# Nanobody mutations against the divalent-cation tolerance protein CutA

Target, CutA from an Opitutae bacterium: MENEIVMACTTFSNKEKAFECCRELVREQLVACAQVTGPITSSFLWDGEFCEEMEWKVEMKASIEKIGEVENAVMQLHEYELPQWVTWKVSASPEYGSWVNSGN

Starting nanobody, numbered sequentially along the chain: QVQLAESGGGLVQPGGSLRLSCSASGGDLGGVIFGWYRQAPGKQRELVASIFWGINGFTNYADSVKGRFTISRDNVEKRVYLEMNNLKPEDTAVYYCNAKINYENYWGQGTQVTVSS

Co-folded model of the target and the binder:
């Protein structure tokens, strides 16, 4: 259990918004690490219409304790009406998991 | 349960200023998003400004109020403020304090701001 952390993922249509999200989450000490990947192409259906959008993906590592606060902060920072918010619990290496769970 | 109470509304001339205050009580406020929303007659409630209750407290503003309104907080008194400067008639509305915790919203009862000659 001490090595269990939460990964979280969201996407932005704007590179600068993705960077802002990462900076604010780290500065608030809500996540141990946040990473931007992009550009990516997202394919989805919205209101029955096929959509392709260029986006930037933000991946985060946070403790189980803080993930609720992280979600709150991300929703405040987000530009979309229905932003992606996907989390999953993972095992980390002992030292890395300890670092994430200690709040740095 | 977070409980919210607003104050500071009133009648003001165009170009004037007001400061709204919202007291928050109940629970730990860490990680809560506090905001000011407004609703003019016949219109939908819209976000004016928000602040994250954390170490630094990042903020967001509606485009229509950027540069004129400032949201801030007092961690000790557990208060959130909205300083409204250079007020315009279109700023007339009932202003509501909001606290967002996960997917739940908590609202104050609102305070009227009227901007007219």
């Amino acid at each position: 259990m001490e090595n269990e952390i939460v990964m979280a993922c969201t996407t932005f249509s704007n590179k600068e918004k993705a960077f802002e999200c990462c900076r604010e989450l780290v500065r608030e000490q809500l996540v141990a690490c946040a990473q931007v990947t992009g550009p990516i192409t997202s394919s989805f259906l919205w209101d029955g219409e096929f959509c392709e959008e260029m986006e930037w993906k933000v991946e985060m590592k946070a403790s189980i304790e803080k993930i609720g606060e992280v979600e709150n902060a991300v929703m405040q920072l987000h530009e979309y009406e229905l932003p992606q918010w996907v989390t999953w619990k993972v095992s980390a290496s002992p030292e890395y998991g300890s670092w994430v769970n200690s709040g740095n | 349960q977070v409980q919210l109470a607003e104050s500071g509304g009133g009648l003001v001339q165009p170009g004037g200023s007001l400061r709204l205050s919202c007291s928050a009580s109940g629970g730990d406020l860490g990680g809560v998003i506090f905001g000011w929303y407004r609703q003019a007659p016949g219109k939908q409630r819209e976000l004016v400004a928000s602040i994250f209750w954390g170490i630094n407290g990042f903020t967001n503003y509606a485009d229509s109020v950027k540069g004129r309104f400032t949201i801030s907080r007092d961690n000790v008194e557990k208060r959130v403020y909205l300083e409204m400067n250079n007020l315009k008639p279109e700023d007339t509305a009932v202003y509501y304090c909001n606290a967002k915790i996960n997917y739940e919203n908590y609202w104050g009862q609102g305070t009227q701001v009227t901007v007219s000659s």

Every structure and outcome described here comes from computation, and no binding was measured.

## G to Y at position 30, G to K at position 57

These mutations are predicted to weaken binding relative to the reference, the best design so far, which here is the starting nanobody. In the reference, G30 of CDR1 grazes target E69, and the backbone of G57 in CDR2 hydrogen-bonds to target E28. The mutant cannot be placed reliably on CutA. Large side chains may crowd these sites or restrict backbone shapes that glycine allows.

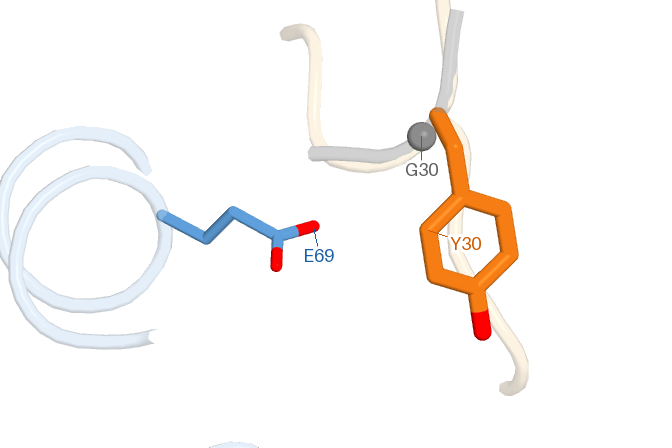
G to Y at position 30 near E69, overlaid on the reference pose, with the old side chain gray, the new one orange and target residues blue. These views use one predicted model apiece and draw its polar contacts as dashes; the text counts only contacts that most of the models share.

## F to L at position 52, Y to R at position 103

The pair is predicted to be harmful. In the reference, F52 of CDR2 rests against target E28, L30 and A73, while Y103 of CDR3 lies against target E71 and hydrogen-bonds to it. Leucine may fill the ring's space poorly, but without a dependable model of the complex, neither mutation can be singled out.

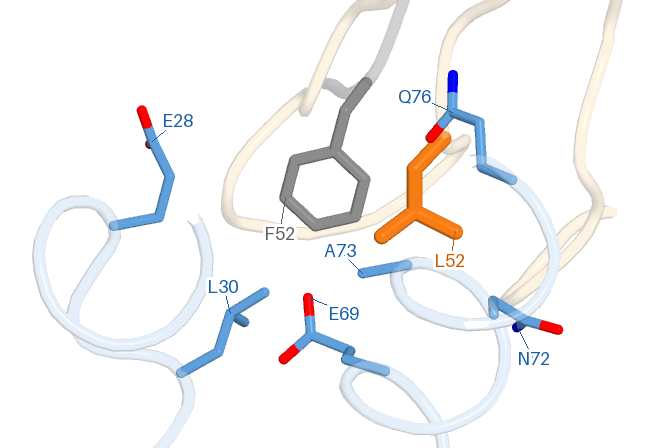
F to L at position 52, with target E28, L30 and A73.

## I to H at position 33, I to M at position 55

Weaker binding is predicted for this design. Binder I33 normally sits against target N72 and Q76, and I55 against target E28 and Q29, with a backbone hydrogen bond to E28. No clear binding mode emerges, perhaps because polar histidine or flexible methionine replaces a branched hydrocarbon poorly.

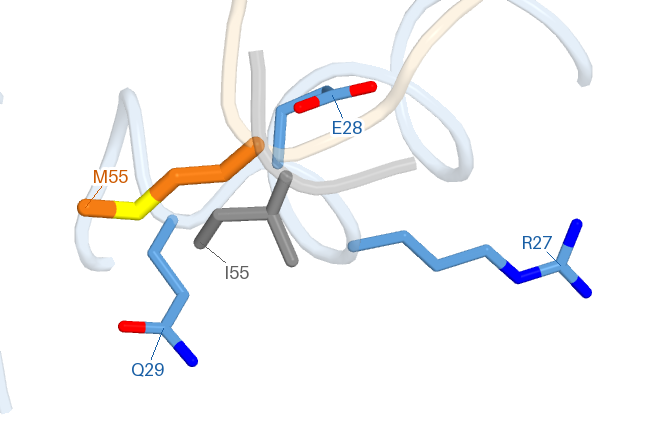
I to M at position 55, overlaid on the reference pose beside target R27, E28 and Q29.

## V to Y at position 32, I to N at position 51, K to L at position 100, I to Q at position 101

Together, these mutations are predicted to be harmful. In the reference, V32 and I101 only brush target N72, I51 brushes target Q76, and K100 bonds to N72 through its backbone. Such contacts do not explain the loss, and the mutant's placement is uncertain.

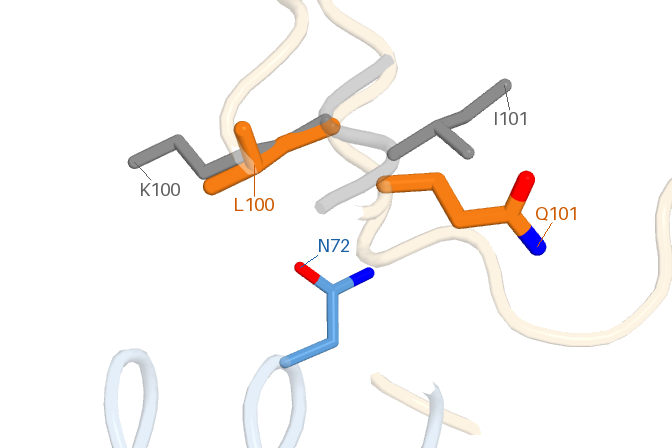
K to L at position 100 and I to Q at position 101, overlaid on the reference pose near target N72.

## S to N at position 50, G to K at position 54

This combination is predicted to weaken binding. Binder S50 hydrogen-bonds to target Q76 in the reference, and G54 skims target E28. Asparagine may be too long to preserve that bond, or the CDR2 turn may need glycine, although the complex is too poorly defined to tell.

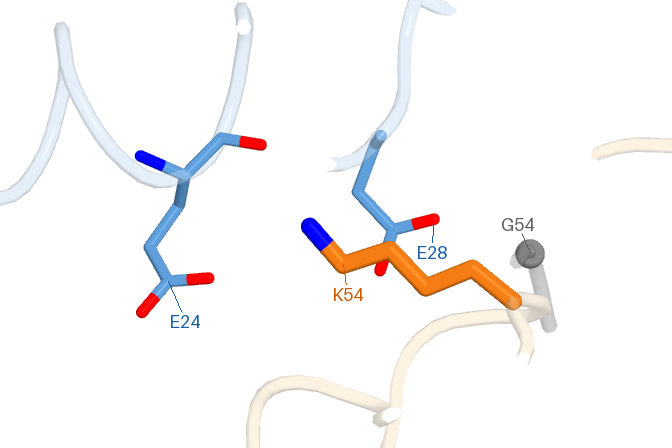
G to K at position 54, overlaid on the reference pose with target E24 and E28.

## I to Y at position 55, F to Y at position 58

Introducing both tyrosines is predicted to be harmful. The reference nestles F58 among target E24, E28, A73, Q76 and L77, while I55 covers target E28 and Q29. The mutant has no trustworthy orientation. A hydroxyl may be hard to bury at 58, or a ring too bulky at 55.

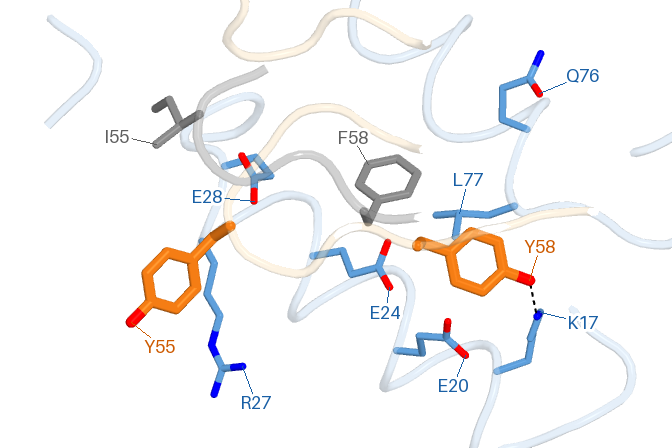
I to Y at position 55 and F to Y at position 58, with target E24, E28, Q76 and L77.

## G to N at position 54, F to Q at position 58

Binding is again predicted to weaken, and the design finds no convincing position on CutA. Binder G54 contributes little direct contact, whereas F58 spans the surface from target E24 to L77. Replacing that broad nonpolar ring with an amide is the likelier cause, though it is not tested alone.

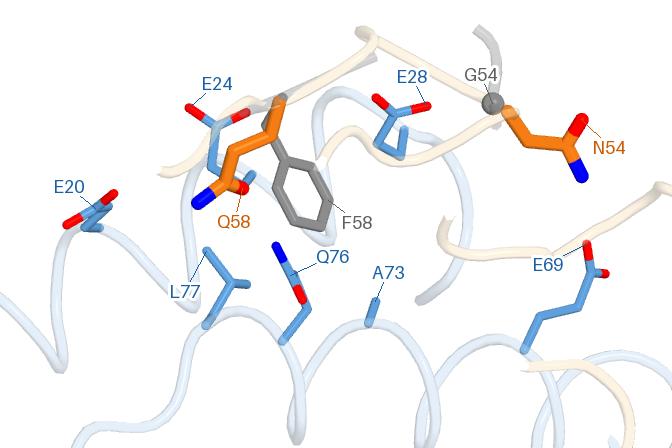
G to N at position 54 and F to Q at position 58, overlaid on the reference pose near target E28, A73 and L77.

## F to K at position 52, G to R at position 54

The two basic residues are predicted to be harmful, and the complex remains unresolved. Positive charge might seem suited to target E28, which both positions approach. However, binder F52 also covers nonpolar target L30 and A73, where burying a lysine would probably be costly.

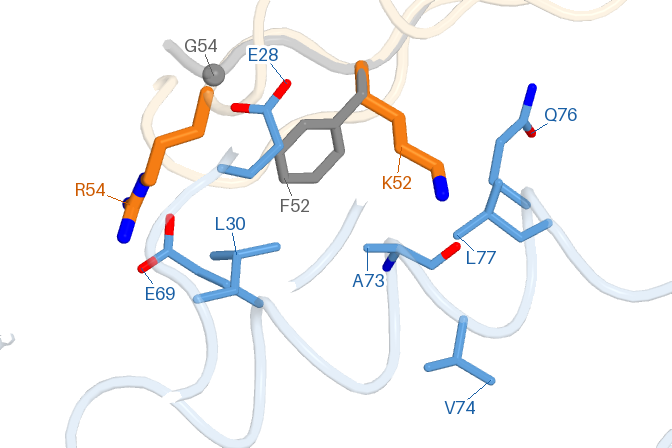
F to K at position 52 and G to R at position 54, overlaid on the reference pose with target E28, L30 and A73.

## G to R at position 30, G to D at position 31, I to H at position 55, F to Q at position 58

This set is predicted to weaken binding and yields no credible complex. In the reference, the G31 backbone hydrogen-bonds to target E69 and N72, so aspartate there could face repulsion from E69. Losing the nonpolar side chains of I55 and F58, both beside target E28, may also contribute.

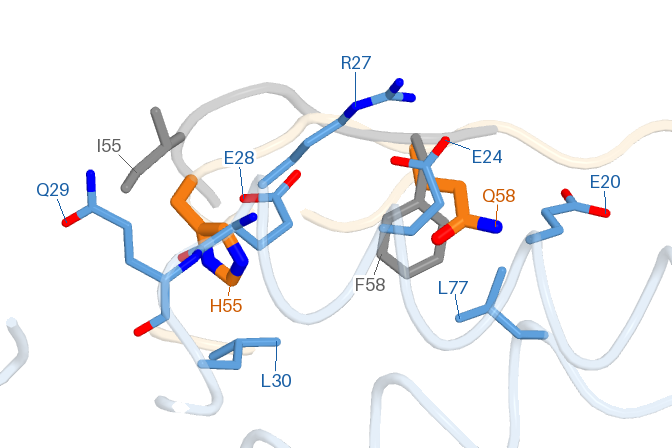
I to H at position 55 and F to Q at position 58, overlaid on the reference pose near target E28, Q29 and L77.

## I to V at position 33, I to V at position 55

The two valines are predicted to strengthen binding greatly, and this design becomes the reference. V33 still meets target N72 and Q76, while V55 retains its contacts with target E28 and Q29. Binder S50 now also presses against Q76, and N56 against E28. Hydrogen bonds from binder G31 to target E69 and from N56 to the target R27 backbone disappear. Slightly smaller side chains may let the loops settle closer, but the contacts do not fully explain so large a gain.

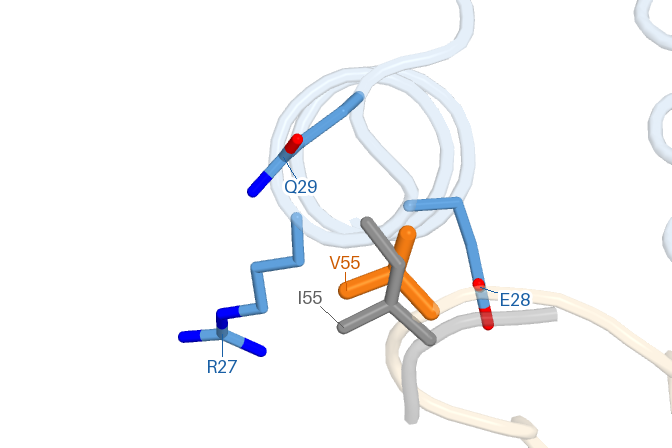
I to V at position 55, with target R27, E28 and Q29.

## G to S at position 30, I to F at position 101

These mutations are predicted to be helpful, and both are carried forward. S30 only grazes target E69, as glycine did. In CDR3, where I101 hardly reached target N72, F101 lies against target G68 and E69. Glycine leaves an exposed patch of helix that a flat ring can cover, which suggests that F101 supplies the gain.

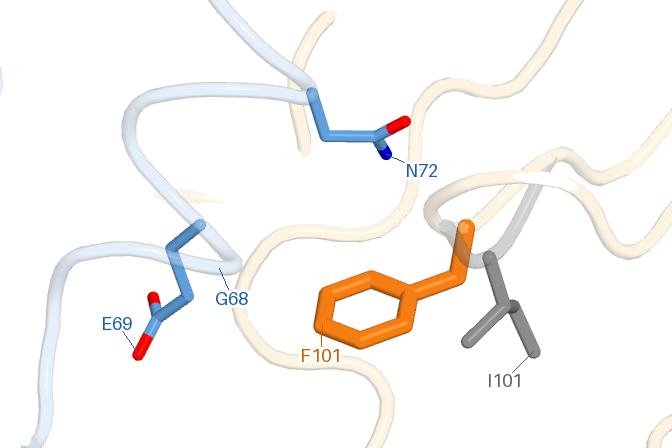
I to F at position 101, with target G68, E69 and N72.

## V to S at position 32, F to T at position 101

This design is predicted to weaken binding, so the reference stands. S32 stays at the fringe of target N72, like the valine it replaces. T101 has no lasting target contact, and the backbone bond from binder K100 to N72 is lost. Threonine appears too short to cover target G68 and E69.

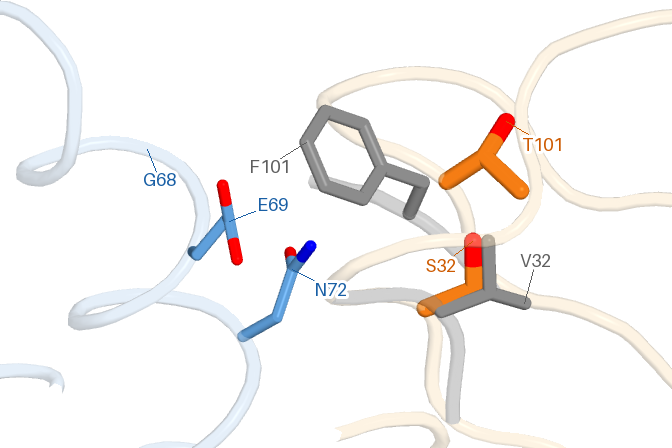
V to S at position 32 and F to T at position 101, with target G68, E69 and N72.

## S to Y at position 30, V to I at position 33, G to I at position 54, G to D at position 57

The combination is predicted to be very harmful, leaving no reliable binding mode. Every mutation adds bulk: near target E69 at 30, against target N72 and Q76 at 33, and beside target E28 at 54 and 57. D57 could also repel E28. Their separate effects are unknown.

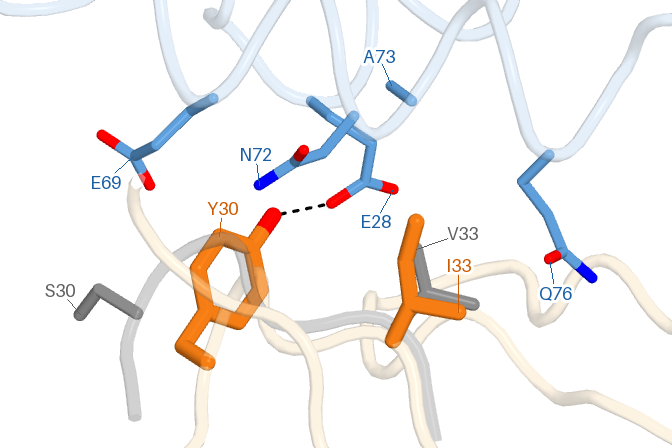
S to Y at position 30 and V to I at position 33, with target E69, N72 and Q76.

## V to L at position 55, N to Y at position 56, Y to R at position 103, E to V at position 104

Stronger binding is predicted, and all four mutations enter the reference. L55 preserves valine's contacts with target E28 and Q29. Y56 keeps the backbone bond to E28 but leans on target R27 instead, a favorable pairing of ring and arginine. R103 replaces a hydrogen bond to target E71 with a salt bridge, while position 104 stays clear of the target.

Binder N102 gains hydrogen bonds to the backbone of target G68 and N72, and F58 loses a backbone bond to E28. No mutation can take sole credit, although the result suggests that L52 was the greater liability when R103 appeared earlier.

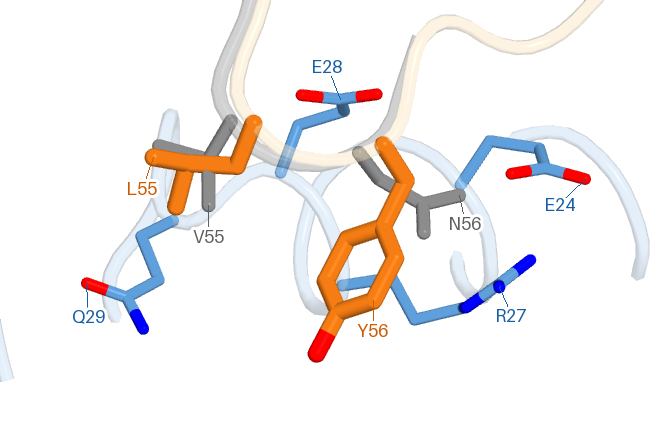
V to L at position 55 and N to Y at position 56, with target R27, E28 and Q29.

## L to T at position 55, F to I at position 101

These mutations are predicted to weaken binding sharply. T55 keeps the backbone bond to target E28 but no longer rests against E28 and Q29. I101 merely brushes target N72, where F101 covered G68, E69 and N72. Binder N102 also loses contacts with target G68, E71 and N72, and F58 regaining its bond to E28 does not compensate. The ring at 101 may help hold CDR3 against the helix.

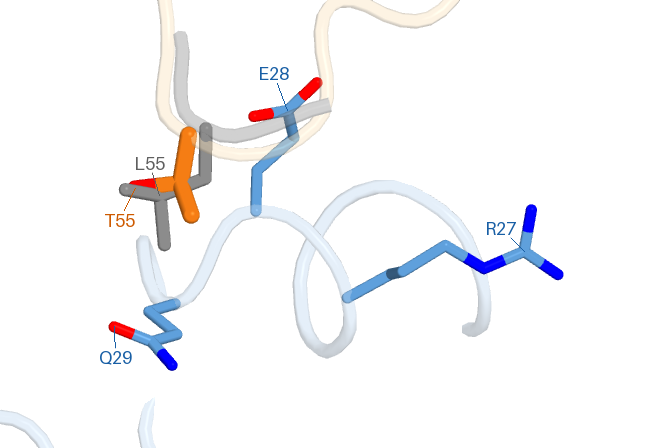
L to T at position 55, with target R27, E28 and Q29.

## F to M at position 52, R to H at position 103

A large loss of binding is predicted, and the mutant cannot be positioned with confidence. Methionine lacks the flat face that F52 presents to target E28, L30 and A73. Histidine, shorter than arginine and mostly neutral, is unlikely to sustain the salt bridge with target E71.

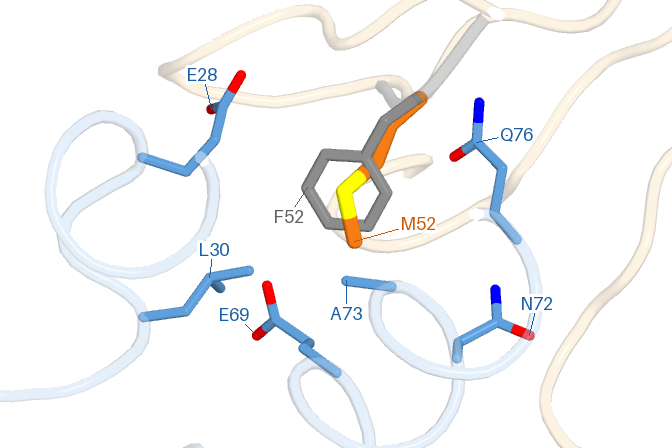
F to M at position 52, overlaid on the reference pose with target E28, L30 and A73.

## The final design and the preferences of CutA

The best design carries S30, V33, L55, Y56, F101, R103 and V104. It is predicted to bind far better than the starting nanobody, with moderate confidence in the modelled interface.

Final sequence: QVQLAESGGGLVQPGGSLRLSCSASGGDLSGVVFGWYRQAPGKQRELVASIFWGLYGFTNYADSVKGRFTISRDNVEKRVYLEMNNLKPEDTAVYYCNAKFNRVNYWGQGTQVTVSS

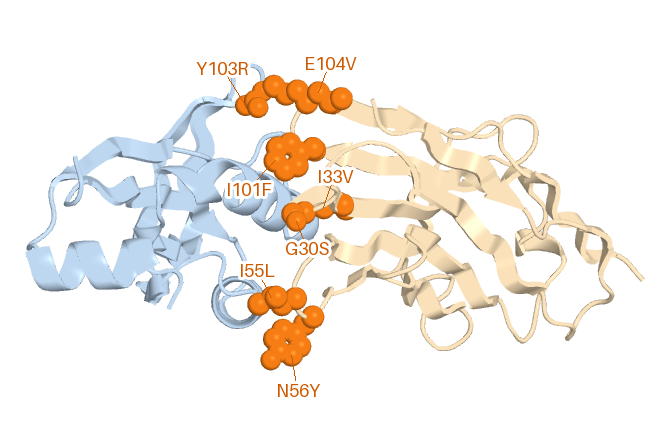
The final complex, with CutA pale blue, the nanobody pale orange and side chains that differ from the start as orange spheres.

The predictions favor nonpolar coverage of the target helices bearing E24 to E28 and G68 to L77. In CDR2, this means phenylalanine at 52, over target L30 and A73, and at 58, reaching target Q76 and L77. Valine or leucine suits 55, and Y56 can rest on target R27. The backbone of binder residues 55 to 57 bonds to target E28, while S50 bonds to Q76. In CDR1, compact V33 fits against target N72 and Q76. In CDR3, the predictions favor a ring at 101 over target G68 and E69, N102 bonding to the target backbone, and arginine at 103 opposite target E71.

Designs fare worse when they replace F52 or F58, shrink F101, put a polar residue at 55, add bulk at 30, or give up the glycines at 31, 54 or 57. Adding positive charge to CDR2 brings no predicted benefit, despite the nearby target glutamates. Because every design changes several positions at once, these preferences remain inferences.